# Minibinder design against a gamma-glutamylcyclotransferase AIG2-like protein

The target is a gamma-glutamylcyclotransferase AIG2-like domain-containing protein from Streptomycetaceae.

Target sequence: MRAGPEGGLPFFVYGTLRPGEHNHDLYLRGRVAEEEPARLTGALLYDGPGYPYAIEAAGTAAPGAVASGAVVGELVTAKREAYGELLAVLDELEEYEAPDDPRNLYVRVARDVLRADGTPARAWVYFAAPRVARALRARGRLIADGDWLAHVRGR

Starting binder, the first reference: MSYYERRREEVFQFLSPEAAALFDEVIGPLELDDETFLRILIPYARFQARRAGTLDDPEIKEVAQ

Predicted complex (target, then binder):
Amino acid sequence: MRAGPEGGLPFFVYGTLRPGEHNHDLYLRGRVAEEEPARLTGALLYDGPGYPYAIEAAGTAAPGAVASGAVVGELVTAKREAYGELLAVLDELEEYEAPDDPRNLYVRVARDVLRADGTPARAWVYFAAPRVARALRARGRLIADGDWLAHVRGR
Amino acid sequence: MSYYERRREEVFQFLSPEAAALFDEVIGPLELDDETFLRILIPYARFQARRAGTLDDPEIKEVAQ
Repeated sequence: MRAGPEGGLPFFVYGTLRPGEHNHDLYLRGRVAEEEPARLTGALLYDGPGYPYAIEAAGTAAPGAVASGAVVGELVTAKREAYGELLAVLDELEEYEAPDDPRNLYVRVARDVLRADGTPARAWVYFAAPRVARALRARGRLIADGDWLAHVRGR
Repeated sequence: MSYYERRREEVFQFLSPEAAALFDEVIGPLELDDETFLRILIPYARFQARRAGTLDDPEIKEVAQ
């Protein structure tokens, strides 16, 4: 497992897969070795219809959009024996068909996230696919504090 | 009426008024193309049916397929 890419990466989850959320028990229960708080810098969080979209701040059309700073979530480390199955299940859940497929709703990329103590960790992140991200940058509803759970409690 | 308009109306019939309003409020302003809109709408209907406990309904299964 460790930090090397050959052992599989943890997943940074920021929406319905966070602990206490509906999809956590459905997809992560029994497959997780470790969970810990984390923040993804250089990204923005946008409102969705019961689940959020994250986009990378680089390429944001609105000048003020980067003021939010970070997306709040958790690092989820799969049990070694569950990693391949979890990766496949999450790709299916996020409508990720294949690399560079224009039909993707989300894309999976590796990024560094920050643990609570500031230590970086490499993780898989699901971002809105380019067509969706472009629309979000132009017309989406930004979640300014980057925290989906705080957002849904305030609705 | 186009294929996408017909499918859109079909899917919306199975959403509660609250679920439909939420989708329109959040996704509507994005002005997505018809294909992308439908691709987001169908999983959303599945998500809502699961939360409402109606995912086993044959009519909803057909629409959310």

All structures and outcomes here come from computational prediction, not from laboratory measurement.

## Helices 2 and 3 and the loop between them

The first mutant is E25G/L30I/R46A. Binder Glu25 forms a salt bridge with target Arg141, Leu30 lies against target Ala135, Leu136 and Arg139, and Arg46 grazes target Glu95. Predicted affinity falls sharply, and the reference stays. The mutant cannot be placed reliably on the target, so its contacts cannot show which mutation is responsible.

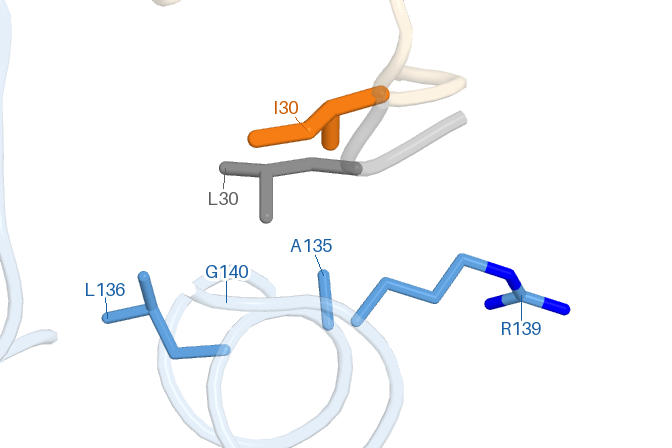
L30I, overlaid on the reference pose, with the old side chain gray, the new one orange and target Ala135, Leu136, Arg139 and Gly140 blue. In every panel, a dashed line is a polar contact in that particular model; the description keeps to bonds found in a majority of the models.

P43R replaces a helix 3 proline that only brushes target Tyr51 and Glu95. The predicted effect is strongly positive, and this mutant becomes the reference. Arg43 lies against target Tyr51, Glu95, Leu105 and Tyr106, hydrogen-bonds to the backbone of target Leu93 and forms a salt bridge with target Glu94. Binder Leu32 also gains contact with target Ala135. Arginine probably suits this pocket because its long stem covers nonpolar surface while its charged tip reaches polar partners.

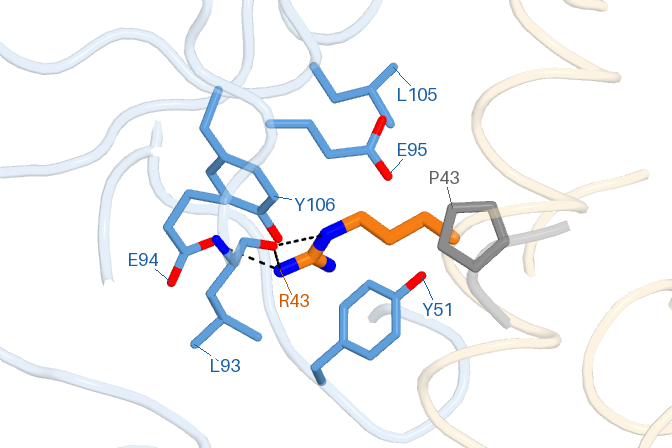
P43R among target Tyr51, Leu93, Glu94, Glu95, Leu105 and Tyr106.

A45G changes a helix 3 alanine that has no lasting contact with the target. Predicted affinity is about the same, and the reference stands. Gly45 makes no steady contact either, so the lost methyl group seems unimportant to the interface.

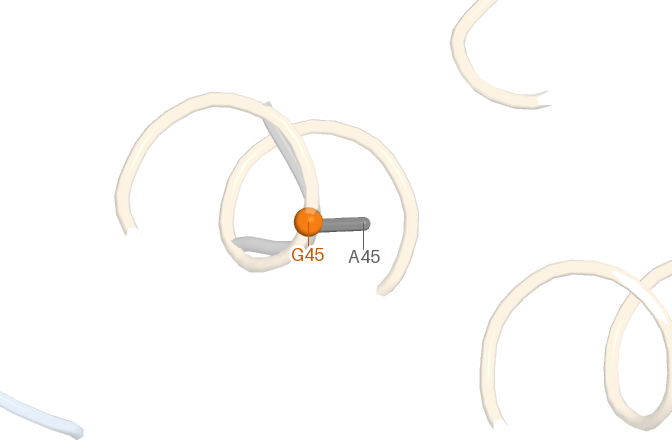
A45G, with no target residue near enough to draw.

E31L replaces a loop glutamate that rests against target Arg139 and pairs with its charge. The mutant is predicted to bind more weakly and is dropped. Leu31 still touches that arginine but cannot form the salt bridge, the likely cause of the loss. Binder Pro29 gains a backbone hydrogen bond to target Arg139, while binder Arg39 leaves target Leu105.

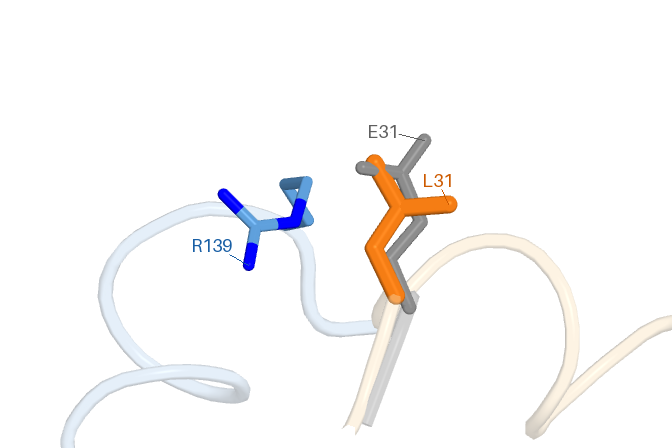
E31L beside target Arg139.

In F14L/V26A/R46K, binder Phe14 has no steady target contact, Val26 sits on target Gly48 and Pro49, and Arg46 forms a salt bridge with target Glu95. Predicted affinity rises, and all three mutations enter the reference. Ala26 and Lys46 keep the same partners, Leu14 stays out of contact, and binder Leu22 leaves target Pro49. These contacts do not explain the gain, and no single mutation can be credited.

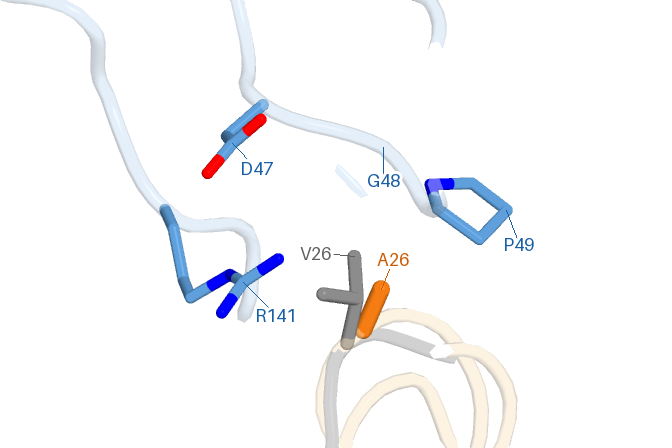
V26A near target Asp47, Gly48, Pro49 and Arg141.

A26V/R43P/K46R restores three starting residues. It replaces binder Ala26 on target Gly48 and Pro49, Arg43 in its pocket, and Lys46 opposite target Glu95. Predicted affinity is far lower, so the reference is kept. Val26 and Arg46 retain their positions' contacts, but Pro43 touches only target Glu95. Binder Leu32, Arg39 and Arg50 also lose contacts. Given the effect of P43R alone, removing Arg43 is the likeliest cause.

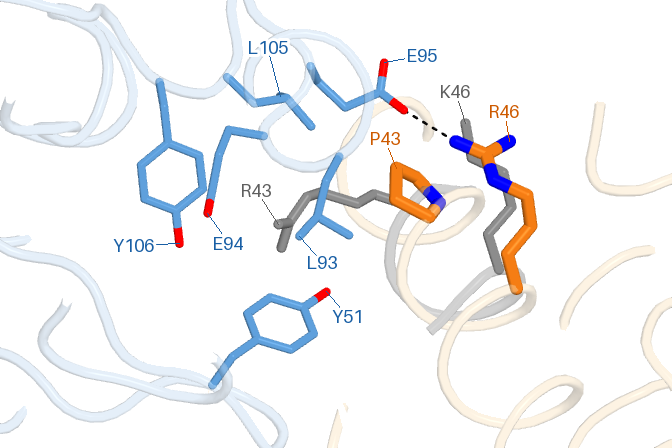
R43P/K46R with target Tyr51, Leu93, Glu94, Glu95, Leu105 and Tyr106.

## Around target Arg131

R39D reverses the charge of a binder residue lying against target Arg103 and Leu105. The predicted effect is neutral, and the mutation is not kept. Asp39 still touches target Leu105 and forms a salt bridge with target Arg131, which binder Thr36 now contacts too. However, binder Asp33 loses its own bridge to that arginine, and Leu32 leaves target Ala135. The gains and losses may cancel.

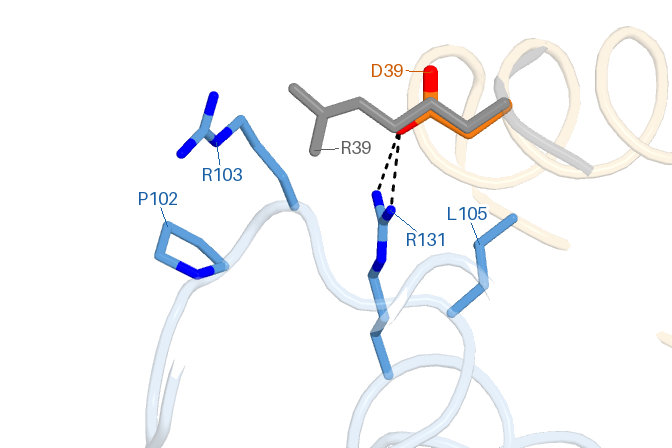
R39D with target Pro102, Arg103, Leu105 and Arg131.

Of the binder residues changed in R8V/D33E/D34E, only Asp33 has a steady target contact, its salt bridge with Arg131. Predicted affinity hardly moves, and the reference stays. Glu33 only skims the arginine, while Val8 and Glu34 find no partner, suggesting that this bridge contributes little.

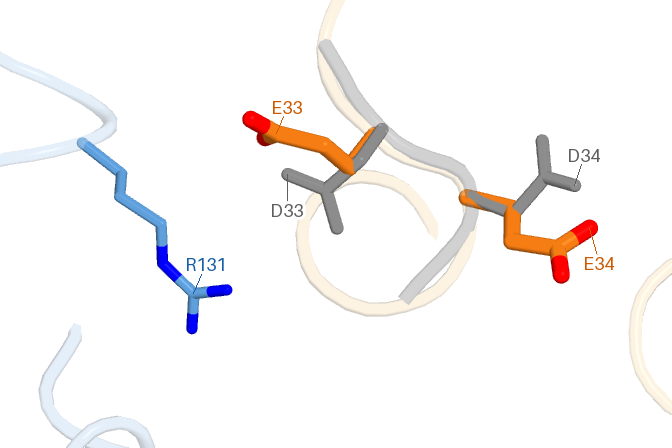
D33E/D34E near target Arg131.

D33E alone lengthens that same partner of target Arg131 by one carbon. Predicted binding is essentially unchanged, and Asp33 is retained. This time Glu33 keeps the salt bridge, so the loop appears to accommodate either acid.

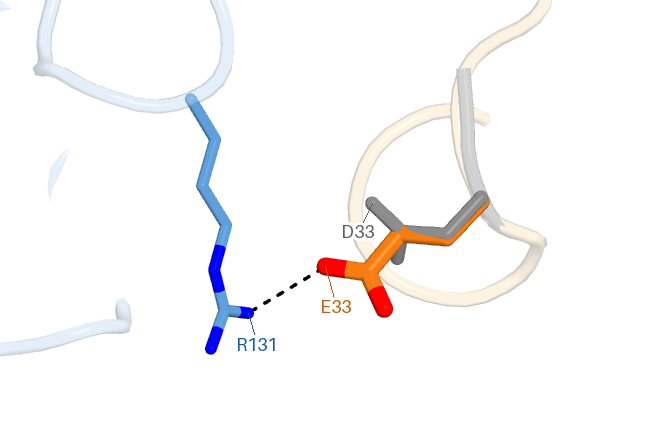
D33E beside target Arg131.

## The target's Pro49 loop and its surroundings

In A26L/L32V/R50Y, binder Ala26 sits on target Gly48 and Pro49, and Leu32 on target Ala135. Binder Arg50 lies against target Leu26 and Tyr27, with a hydrogen bond to that tyrosine and a backbone hydrogen bond to target His22. The mutations are predicted to impair binding severely and are discarded. Tyr50 and Val32 make only glancing contacts, while binder Leu26 extends to target Asp47 and Arg141, and binder Leu22 and Glu25 gain some packing. The losses at positions 50 and 32 are plausible causes, though crowding at 26 cannot be excluded.

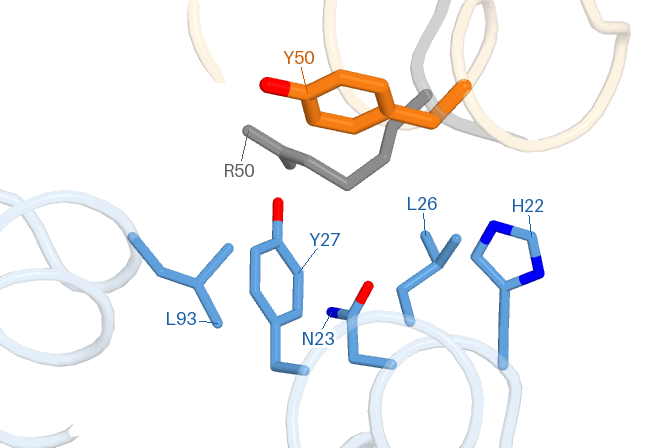
R50Y with target His22, Asn23, Leu26, Tyr27 and Leu93.

E25R/E59R/I60V changes the binder glutamate paired with target Arg141, plus two helix 4 residues without steady target contacts. Predicted affinity stays level, and the reference is unchanged. Arg25 loses the salt bridge and only brushes the target arginine, while binder Leu22 regains target Pro49. Since even a charge reversal is tolerated, this bridge appears dispensable.

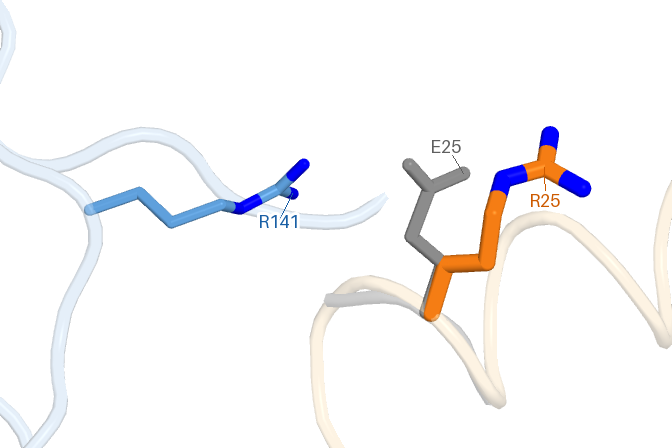
E25R beside target Arg141.

F23Y/A26W/Y44N alters three binder residues that surround target Pro49, with Ala26 also touching target Gly48. The predicted effect is negative, and the mutant is set aside. Tyr23 stays on the proline. Trp26 adds target Tyr53 and Leu136 and a hydrogen bond to the target's Asp47 backbone, and Asn44 hydrogen-bonds to target Tyr51 and the Pro49 backbone. Binder Phe47 gains target Thr16, but Ile27 loses the proline. The added contacts may fail to make up for disturbed hydrophobic packing around that ring, although no mutation is isolated.

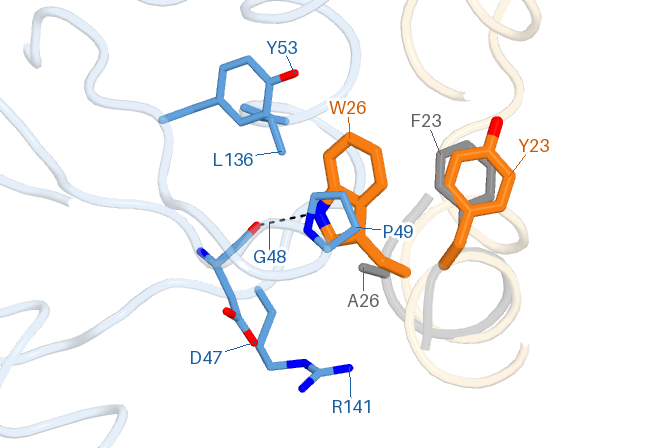
A26W/F23Y with target Asp47, Gly48, Pro49, Tyr53, Leu136 and Arg141.

## Helix 3, from target Glu94 to His22

R43L replaces the binder arginine that touches target Tyr51, Glu95, Leu105 and Tyr106 and bonds to target Leu93 and Glu94. Predicted affinity is lower, so Arg43 stays. Leu43 reaches only target Glu95 and Leu105, losing both aromatic neighbors and both polar bonds. As with proline, a shorter nonpolar side chain seems unable to use the whole pocket.

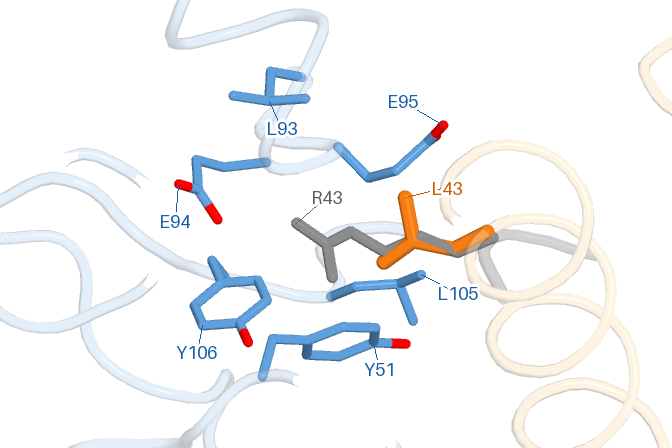
R43L among target Tyr51, Leu93, Glu94, Glu95, Leu105 and Tyr106.

In E18D/F47Q/R51E, binder Glu18 has no steady target partner, Phe47 covers target Gly50 and Tyr51, and Arg51 leans on target His22. The mutant is predicted to bind about as tightly as the reference and is not adopted. Gln47 keeps target Tyr51 and hydrogen-bonds to target Asn23, perhaps offsetting the lost ring. Glu51 still touches the histidine, Asp18 remains out of contact, and binder Glu25 loses its salt bridge.

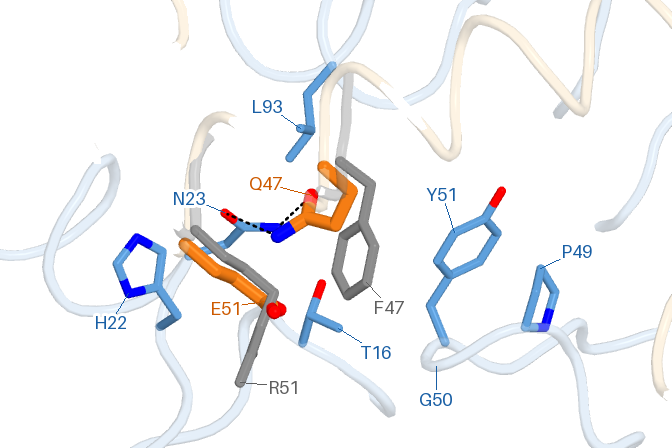
F47Q/R51E near target His22, Asn23, Gly50 and Tyr51.

## The target surface from Arg131 to Arg141

E25D/D33P/R51L changes the binder's salt-bridge partners for target Arg141 and Arg131, along with Arg51 on target His22. There is no appreciable predicted effect, and the reference holds. Asp25 keeps its bridge, Pro33 rests against target Arg131 without one, and Leu51 still meets the histidine. Charge therefore seems optional at binder positions 33 and 51.

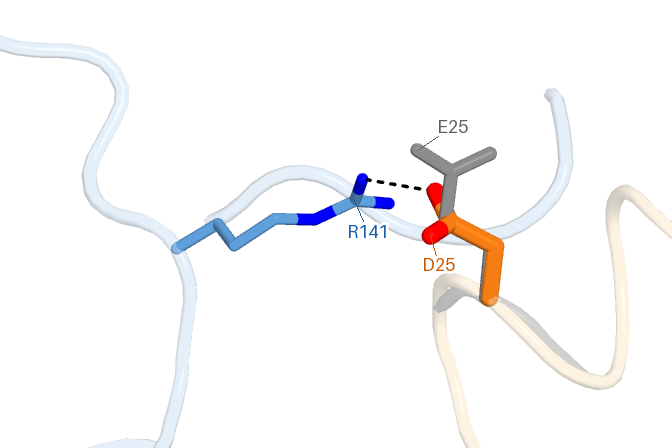
E25D beside target Arg141.

In P29E/L30I/L32I, binder Pro29 grazes target Arg139, Leu30 covers target Ala135, Leu136 and Arg139, and Leu32 touches target Ala135. Predicted affinity falls, and the mutations are not kept. Glu29 gains a salt bridge with target Arg139 and Ile32 adds target Val132, but Ile30 hardly reaches its patch. Binder Glu25, Ala26 and Ile40 also lose contacts. Isoleucine branches closer to the backbone and may fit position 30 poorly. That agrees with the first mutant, though L30I is never tested alone.

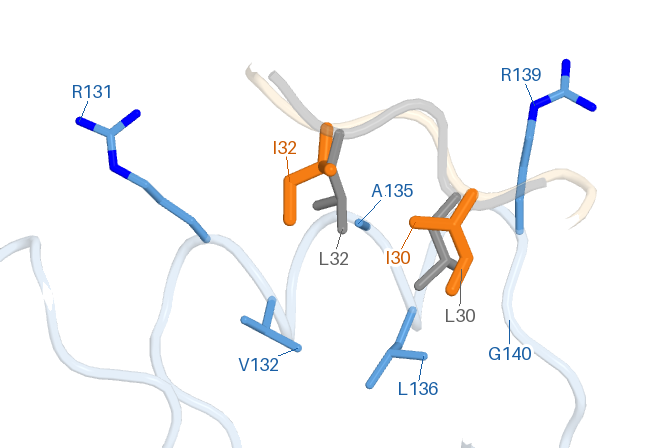
L30I/L32I near target Val132, Ala135, Leu136 and Arg139.

## The interface as a whole

The best design carries F14L/V26A/P43R/R46K. It has a confidently modelled interface and is predicted to bind much more tightly than the starting binder.

Final sequence: MSYYERRREEVFQLLSPEAAALFDEAIGPLELDDETFLRILIRYAKFQARRAGTLDDPEIKEVAQ

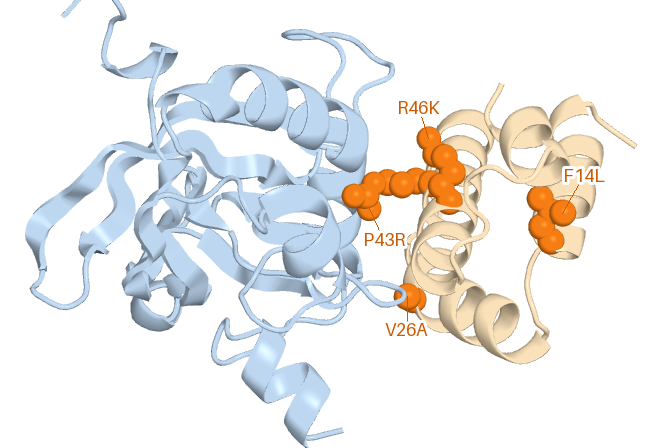
The final complex, with the target pale blue, the binder pale orange and side chains that differ from the start as orange spheres.

The predictions most clearly favor arginine at binder position 43, where it combines packing with bonds to target Glu94 and the Leu93 backbone. Proline and leucine both fall short there. They also favor glutamate over leucine at position 31, opposite target Arg139. Single mutations support both preferences.

Combined mutations give less certain support to leucines at binder positions 30 and 32 against target Ala135, and to arginine at 50 against target Tyr27. Around target Pro49, the favored arrangement is hydrophobic: binder Phe23, Ile27 and Tyr44, with a small residue at 26. Bulk at 26, isoleucine at 30 and tyrosine at 50 appear only in mutants with lower predicted affinity, so they are best avoided.

Binder positions 25, 33, 39, 45, 47 and 51 each accept at least one substitution with little predicted effect. Extra hydrogen bonds or salt bridges do not by themselves raise predicted affinity, and the predictions favor keeping the existing packing over trading it for them.